# Side-chain changes in a minibinder against an Acidobacteriota ferredoxin

The surface covered on this ferredoxin from Acidobacteriota centered on a patch of aromatic and other hydrophobic side chains carried on beta strands. Around it lay an N-terminal stretch with exposed backbone, a helical segment and several loops. The binder was a three-helix miniprotein of 63 residues. All structures and outcomes here were computational predictions, untested by experiment.

Target sequence: MAAPEFIENVEQLRALAPVVTAPIRHHVFVCTGKSCSARDSAEVLAAFEGELKQRGLLFGREAKGKNPRGSIVVTECASVGFCSIGPAVMVYPDGVWYAQVRSSDVAEIIDEHLMNGRVVSRLALLKVPAEGVAQTSKANNEWEA

Starting binder sequence: NLVPDPVILEGLARLMREAADPDGVSRRTRRRIIRNAEFLLRRTSRPVDRLMIRLLLADMRSQ

Predicted complex (target, then binder):
């Protein structure tokens, strides 16, 4: 059954979160926009899902070829105003947005960032803190490649 | 009360998938997505969550 029409309380929201008990390390949003070229974004999404499935990392049901104990969730997201820099990929919890991602870049993002914690700087547009921060600088630590 | 990160993230992911429907989003569905996103926005202080939710809201409200 679909999600409730309106979320009015925490119990409704908790019911939508079966991943709470999973060992999720990253959530990857692949942004596909109707006003952008959806072709490129769909290829990027398929590449993330395919590569992660092959590695046993993609969280989901076994019936869909996924792993209920997978550590990475991939979600197609709506166009979010990034059409001019698309396809856009955001990596949670790090808050890193990648821009102009091609399907050929996906293995590198998985290997360098998701597996080893190294941001792929050539594609990185910006980083947003995952938690509130006590900042000692105005620029919140400029992005370093 | 703040909602735990996994709960916020799952709620956001569901809304993002609905908003990405290739056949388009009906007026009723768009209003529901907006209201639910506003609820999530009030329940998290994390900058990454808030940016994603605000981007979704901007997209839905511009249609």
């Amino acid at each position: 059954m679909a999600a409730p029409e309106f979320i009015e309380n925490v119990e409704q929201l908790r019911a939508l979160a079966p991943v709470v008990t999973a060992p999720i390390r990253h959530h990857v949003f692949v942004c596909t926009g109707k006003s952008c070229s959806a072709r490129d974004s769909a290829e990027v999404l398929a590449a993330f899902e395919g590569e992660l499935k092959q590695r046993g990392l993609l969280f989901g049901r076994e019936a869909k070829g996924k792993n209920p104990r997978g550590s990475i969730v991939v979600t197609e997201c709506a166009s979010v105003g990034f059409c001019s820099i698309g396809p856009a990929v955001m990596v949670y919890p790090d808050g890193v947005w990648y821009a102009q991602v091609r399907s050929s870049d996906v293995a590198e993002i998985i290997d360098e960032h998701l597996m080893n914690g190294r941001v792929v700087s050539r594609l990185a547009l910006l980083k947003v803190p995952a938690e509130g921060v006590a900042q000692t600088s105005k620029a919140n630590n400029e992005w370093e490649a | 009360n703040l909602v735990p990160d996994p709960v916020i993230l799952e709620g956001l992911a569901r809304l993002m998938r609905e908003a990405a429907d290739p056949d388009g989003v009906s007026r009723r569905t768009r209003r529901r997505i907006i209201r639910n996103a506003e609820f999530l926005l009030r329940r998290t202080s994390r900058p990454v969550d808030r940016l994603m939710i605000r981007l979704l809201l901007a997209d839905m409200r511009s249609q």

Binder helix 1 ran past target Leu13, Val20 and Phe29, helix 2 followed target Glu5 through Asn9, and helix 3 covered target Met90, Tyr92 and Trp97. Each variant was made from, and compared with, the best design up to that point, called the reference.

## L51E

Binder Leu51, in helix 3, rested against target Trp97 and Val128. Swapping in L51E gave a stronger predicted binder, and this variant became the reference.

Glu51 kept those neighbors, while some packing elsewhere was lost, including that of binder Val48 on target Met90. Glutamate can lay its methylene groups against a ring and leave its charge in water, which may have suited a partly exposed site. The contacts alone did not explain the gain.

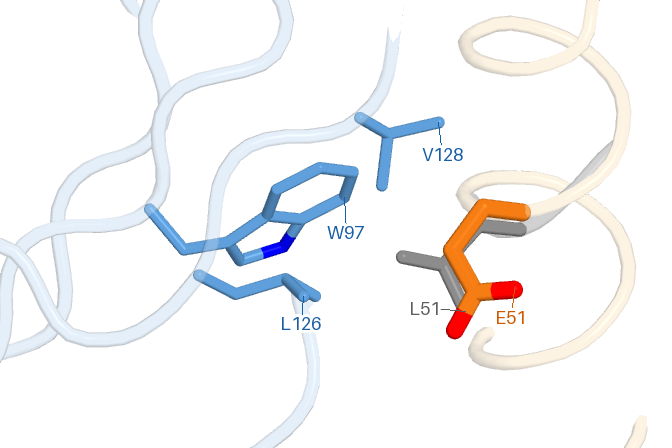
L51E beside target Trp97, Leu126 and Val128, with the old side chain in gray, the new one in orange and target residues in blue. Here and below, any dashes link polar atoms that lie close in one sampled model; the text follows the consensus of the predictions, so the two can differ.

## A19W

Binder Ala19, in helix 1, only grazed target Ala78. Applied to the reference, A19W was predicted to disfavor binding and was dropped.

The tryptophan packed against target Ala78, but the backbone hydrogen bond between that residue and binder Met16 disappeared, as did the bond from binder Asn36 to the backbone of target Glu5. The bulky ring probably nudged the binder out of position, gaining local contact at the expense of polar geometry.

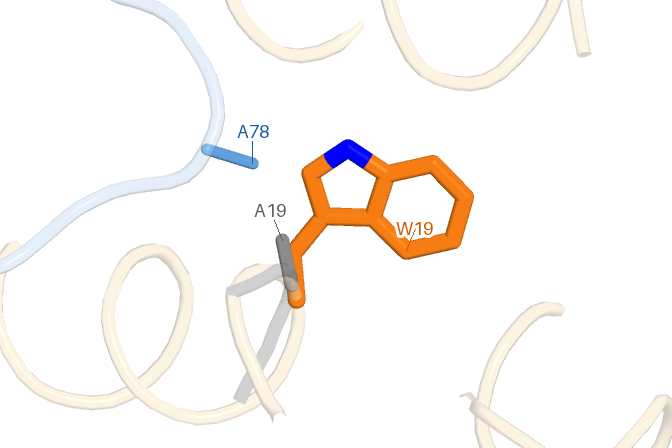
A19W next to target Ala78.

## M52I

Binder Met52 reached from helix 3 to target Phe29, Met90, Tyr92 and Trp97. With M52I, predicted binding deteriorated relative to the reference, so methionine stayed.

Ile52 no longer touched target Phe29, although it kept the other partners. Isoleucine is hydrophobic too, but it is shorter and branches near the backbone. Spanning this patch seemed to need methionine's length and flexibility.

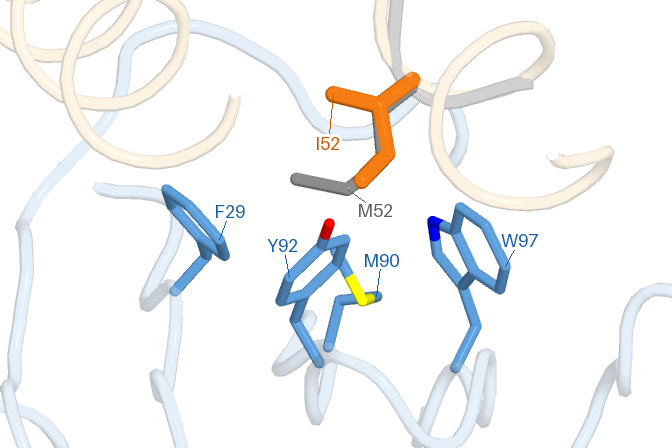
M52I among target Phe29, Met90, Tyr92 and Trp97.

## N36L

Binder Asn36, in helix 2, hydrogen-bonded to the backbone of target Glu5 and Ile7 and lay against target Phe6 and Ile7. Introducing N36L left a weaker predicted binder, and the reference was kept.

Leu36 retained only the packing on target Ile7. Leucine is close to asparagine in size but has no side-chain donor or acceptor, so the likely cost was the amide's pairing with exposed target backbone.

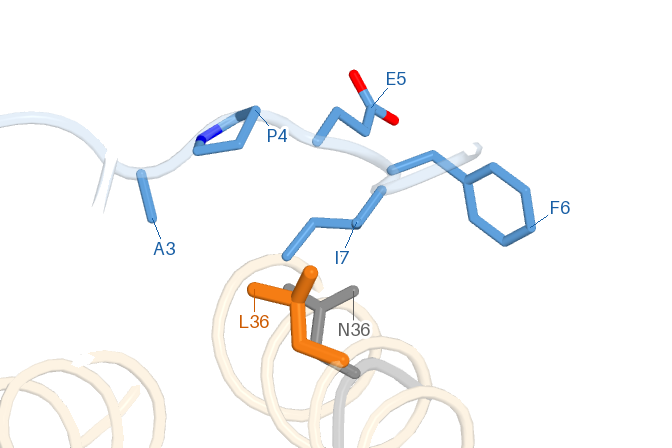
N36L along target Ala3, Pro4, Glu5, Phe6 and Ile7.

## P47I + E51F

Binder Pro47, at the start of helix 3, touched target Glu131 and Gly132, while binder Glu51 lay on target Trp97 and Val128. Together, P47I + E51F disfavored modelled binding, and neither was carried forward.

Ile47 contacted target Pro129 and Gly132, and Phe51 had the same partners as the glutamate. Binder Met16 and Asn36 lost their hydrogen bonds to the backbone of target Ala78 and Glu5, respectively. The added hydrophobic bulk may have shifted the binder, though the effect could not be assigned to either mutation.

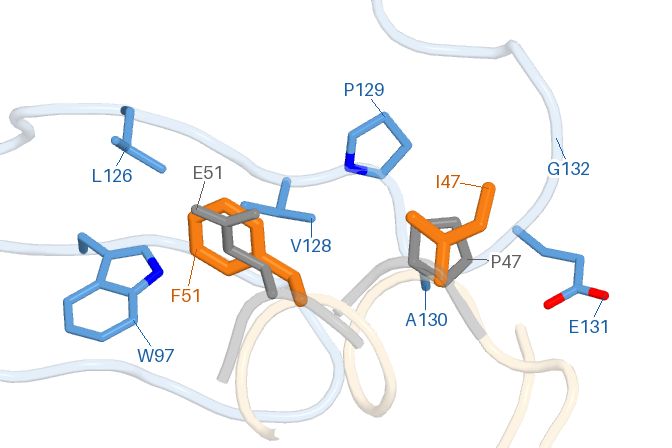
P47I + E51F with target Trp97, Leu126 and Val128 through Gly132.

## V7Y + D59L

Binder Val7, in helix 1, packed against target Leu13 and Arg14, and binder Asp59, in helix 3, hydrogen-bonded to target Ser79. For V7Y + D59L, predicted binding deteriorated sharply, and the reference stood.

The variant could not be placed reliably on the target, so its contacts were unknown. Tyrosine might have crowded the target helix, and leucine could not reproduce aspartate's side-chain hydrogen bond. Either or both could have mattered.

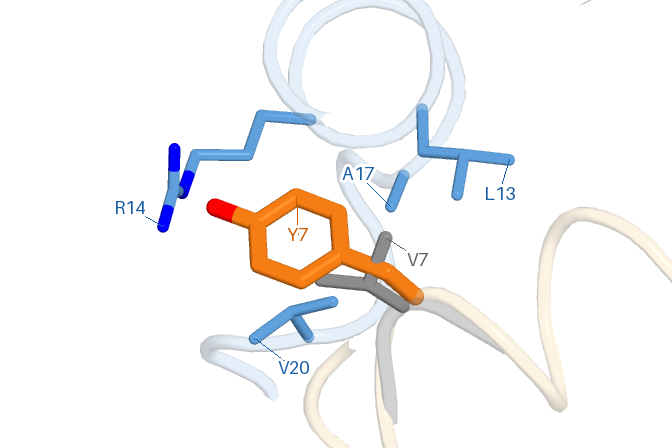
V7Y, with the variant laid onto the earlier design's pose, near target Leu13, Arg14, Ala17 and Val20.

## L56H

Binder Leu56, in helix 3, made only glancing contact with target Ser79. Swapping in L56H produced a much weaker predicted binder, which was set aside.

No dependable bound arrangement emerged, and so light a contact did not explain so large a loss. Leucine may have supported the packing of the binder's own helices, a job that polar histidine would do poorly.

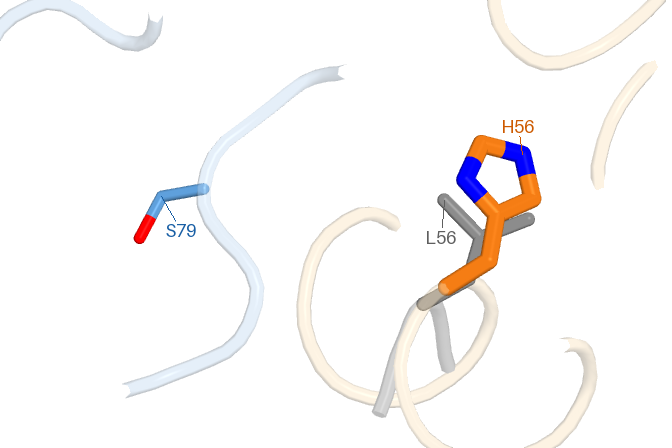
L56H near target Ser79.

## P6M + V48W

Binder Pro6, in helix 1, sat on target Val20. Binder Val48, in helix 3, nestled against target Tyr92, Gly95 and Ala130, with a backbone hydrogen bond to target Pro129. Applied to the reference, P6M + V48W strongly disfavored computed binding, and both were discarded.

The modelled complex was too uncertain to interpret. Tryptophan may have overfilled the space that valine occupied, but replacing the rigid proline could also have contributed.

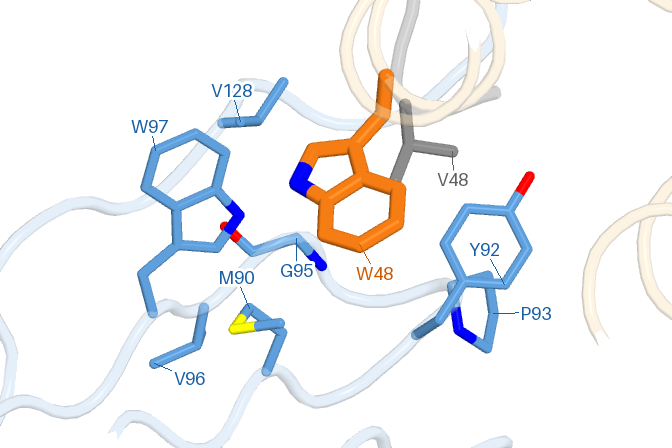
V48W amid target Met90, Tyr92, Pro93, Gly95, Val96, Trp97 and Val128.

## V48F

Here binder Val48, lying between target Tyr92 and the loop bearing target Pro129, was changed alone. With V48F, predicted binding declined relative to the reference, and valine remained.

Phe48 reached target Phe29 and Met90 but gave up target Ala130 and the backbone bond to target Pro129. Binder Ala13 and Met16 both lost contact with target Phe29. The new ring apparently competed with helix 1 for surface that the binder already covered.

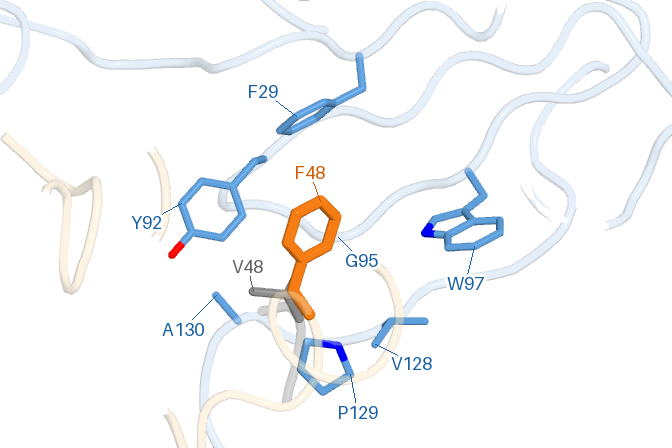
V48F with target Phe29, Tyr92, Gly95, Trp97 and Val128 through Ala130.

## N36V

Binder Asn36, with its amide bonded to the backbone of target Glu5 and Ile7, was replaced by a small branched residue. N36V made the design a weaker predicted binder and was not kept.

Val36 touched only target Ile7, and binder Phe39 lost its packing on that residue. Leucine and valine differed in shape yet forfeited the same hydrogen bonds, which strengthened the inference that the amide mattered.

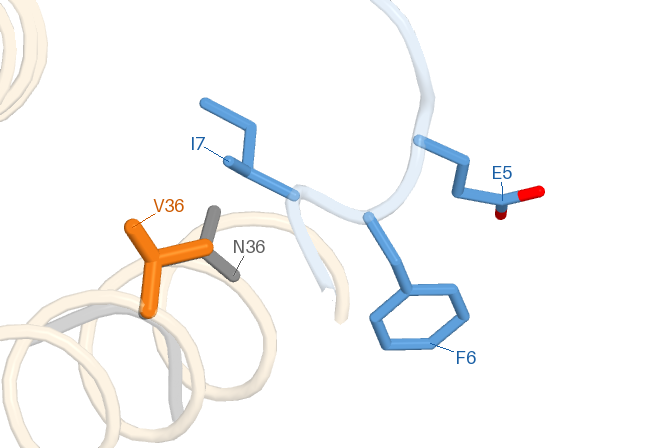
N36V beside target Glu5, Phe6 and Ile7.

## Q63R

Binder Gln63, the C-terminal residue, had no consistent contact with the target. Applied to the reference, Q63R strongly favored predicted binding, and it joined L51E in the new reference.

Arg63 merely brushed target Ala78 and Ser79, while target Val80 gained contact with binder Met16 and lost it with binder Leu55. These small changes did not account for the size of the gain. Longer-range attraction to acidic target residues, or a more stable helix end, remained possible explanations.

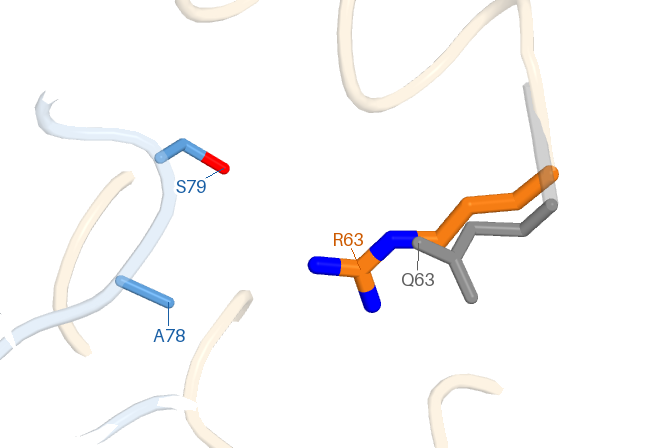
Q63R near target Ala78 and Ser79.

## R28V + E51D

Binder Arg28, in helix 2, formed a salt bridge with target Glu5, and binder Glu51 now lay against target Trp97, Leu126 and Val128. For R28V + E51D, computed binding fell far below that of the reference, which was retained.

The binder found no trustworthy placement. Valine could not form the salt bridge, and the shorter aspartate would hold its charge nearer the backbone while offering less surface for packing. The paired change left these possible costs unresolved.

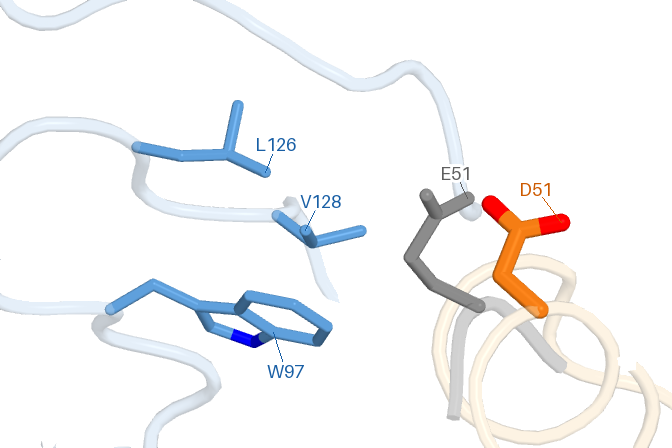
E51D with target Trp97, Leu126 and Val128.

## V48N

Binder Val48 still presented a nonpolar side chain to target Tyr92, Gly95 and Ala130. Swapping in V48N left a far weaker predicted binder, and the mutation was rejected.

Asn48 kept the backbone bond to target Pro129 and added hydrogen bonds to target Tyr92 and the backbone of target Pro93. However, binder Leu9 lost target Phe29, and binder Met16 lost target Val80 and its bond to target Ala78. Burying an amide means stripping away its water, a cost that the new bonds probably did not repay.

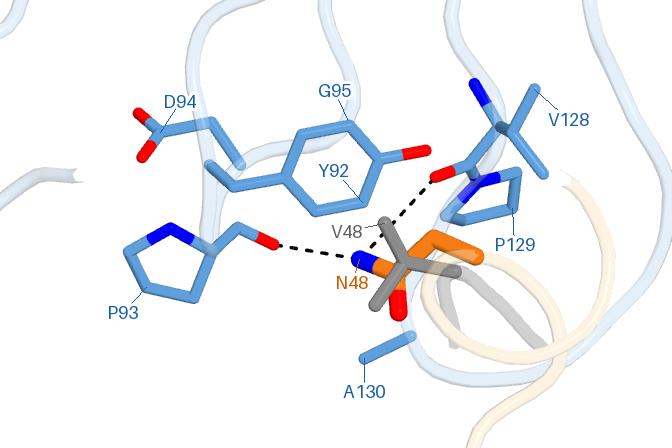
V48N among target Tyr92 through Gly95 and Val128 through Ala130.

## V48Q

Glutamine put a longer amide where binder Val48 had met target Tyr92, Gly95 and Ala130. Applied to the reference, V48Q was predicted to disfavor binding heavily, so valine was retained.

Gln48 also bonded to target Tyr92 and Pro93, but the backbone link to target Pro129 was gone, and binder Leu9 again lost target Phe29. Taken together, the variants at position 48 suggested a site suited to a side chain both compact and nonpolar.

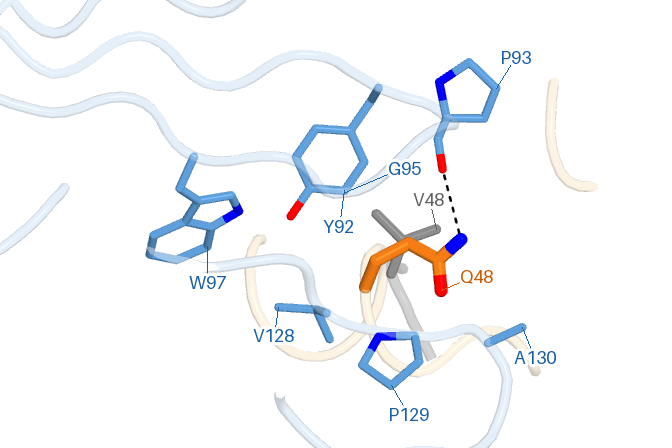
V48Q with target Tyr92, Pro93, Gly95, Trp97 and Val128 through Ala130.

## L9V + D49N

Binder Leu9, in helix 1, packed against target His27, Phe29 and Tyr92, and binder Asp49, in helix 3, touched and hydrogen-bonded to the same tyrosine. With L9V + D49N, predicted binding improved, and both mutations entered the reference.

Val9 and Asn49 preserved those contacts, while binder Pro6 and Glu10 gained packing on target Val20 and Val19, respectively. A smaller residue may have let helix 1 settle closer, and a neutral amide may have been cheaper to bury than a carboxylate. Neither mutation was tested alone.

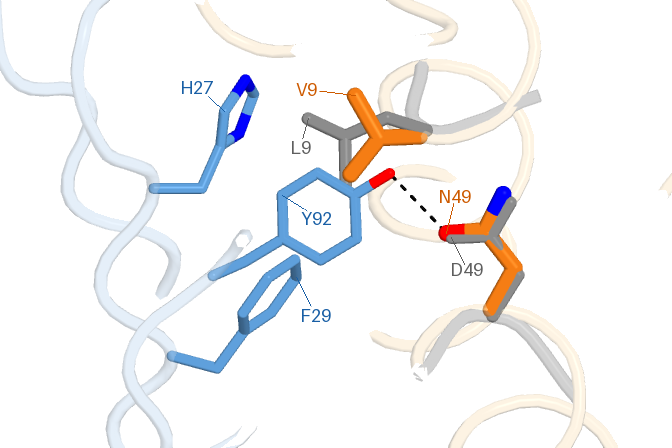
L9V + D49N around target His27, Phe29 and Tyr92.

## P47N

Binder Pro47 rested on target Glu131 at the head of helix 3. Introducing P47N gave a much weaker predicted binder, leaving the reference unchanged.

Asn47 hydrogen-bonded to the target backbone from Pro129 through Gly132. Farther along the helix, binder Glu51 lost target Trp97, and target Ser79 lost its packing with binder Leu56 and its hydrogen bond with binder Asp59. Proline may have held the helix at a useful angle, a reading also compatible with the variant containing P47I.

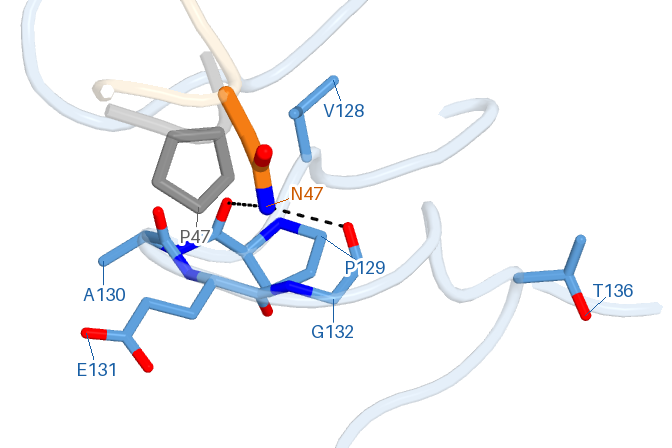
P47N beside target Val128 through Gly132 and Thr136.

## The best design: L9V + D49N + L51E + Q63R

The best design carried these four mutations. It was predicted to bind far better than the start, and its interface was modelled with confidence.

Final binder sequence: NLVPDPVIVEGLARLMREAADPDGVSRRTRRRIIRNAEFLLRRTSRPVNREMIRLLLADMRSR

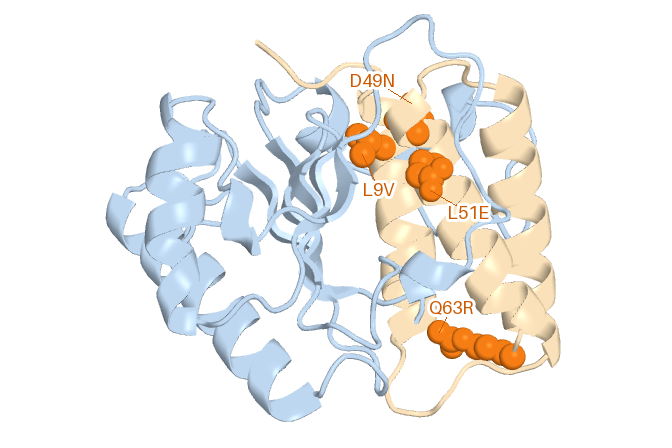
The whole final complex, with the target in pale blue, the binder in pale orange and side chains that differ from the start as orange spheres.

## What this target wants from a binder

The predictions favored well-fitted nonpolar side chains over target Phe29, Met90, Tyr92 and Trp97, notably a long, flexible methionine at binder position 52 and a compact valine at 48. Binder Val9 and Asn49 were favored as a pair around target Tyr92. Binder Met16 and Leu55 also covered this patch but were never varied.

Around that center, the predictions favored an amide at binder position 36 to pair with the target's N-terminal backbone, along with proline at 47, glutamate at 51, leucine at 56 and arginine at 63. Binder Arg28 and Asp59 supplied polar links to target Glu5 and Ser79, though each was changed only alongside another mutation.

The predictions disfavored large aromatics at binder positions 19 and 48, amides at 47 and 48, aliphatic replacements at 36, isoleucine at 52 and histidine at 56. Several of these made new local contacts while others disappeared elsewhere, so the fit of the whole interface was a better guide than the contacts of the mutated residue alone.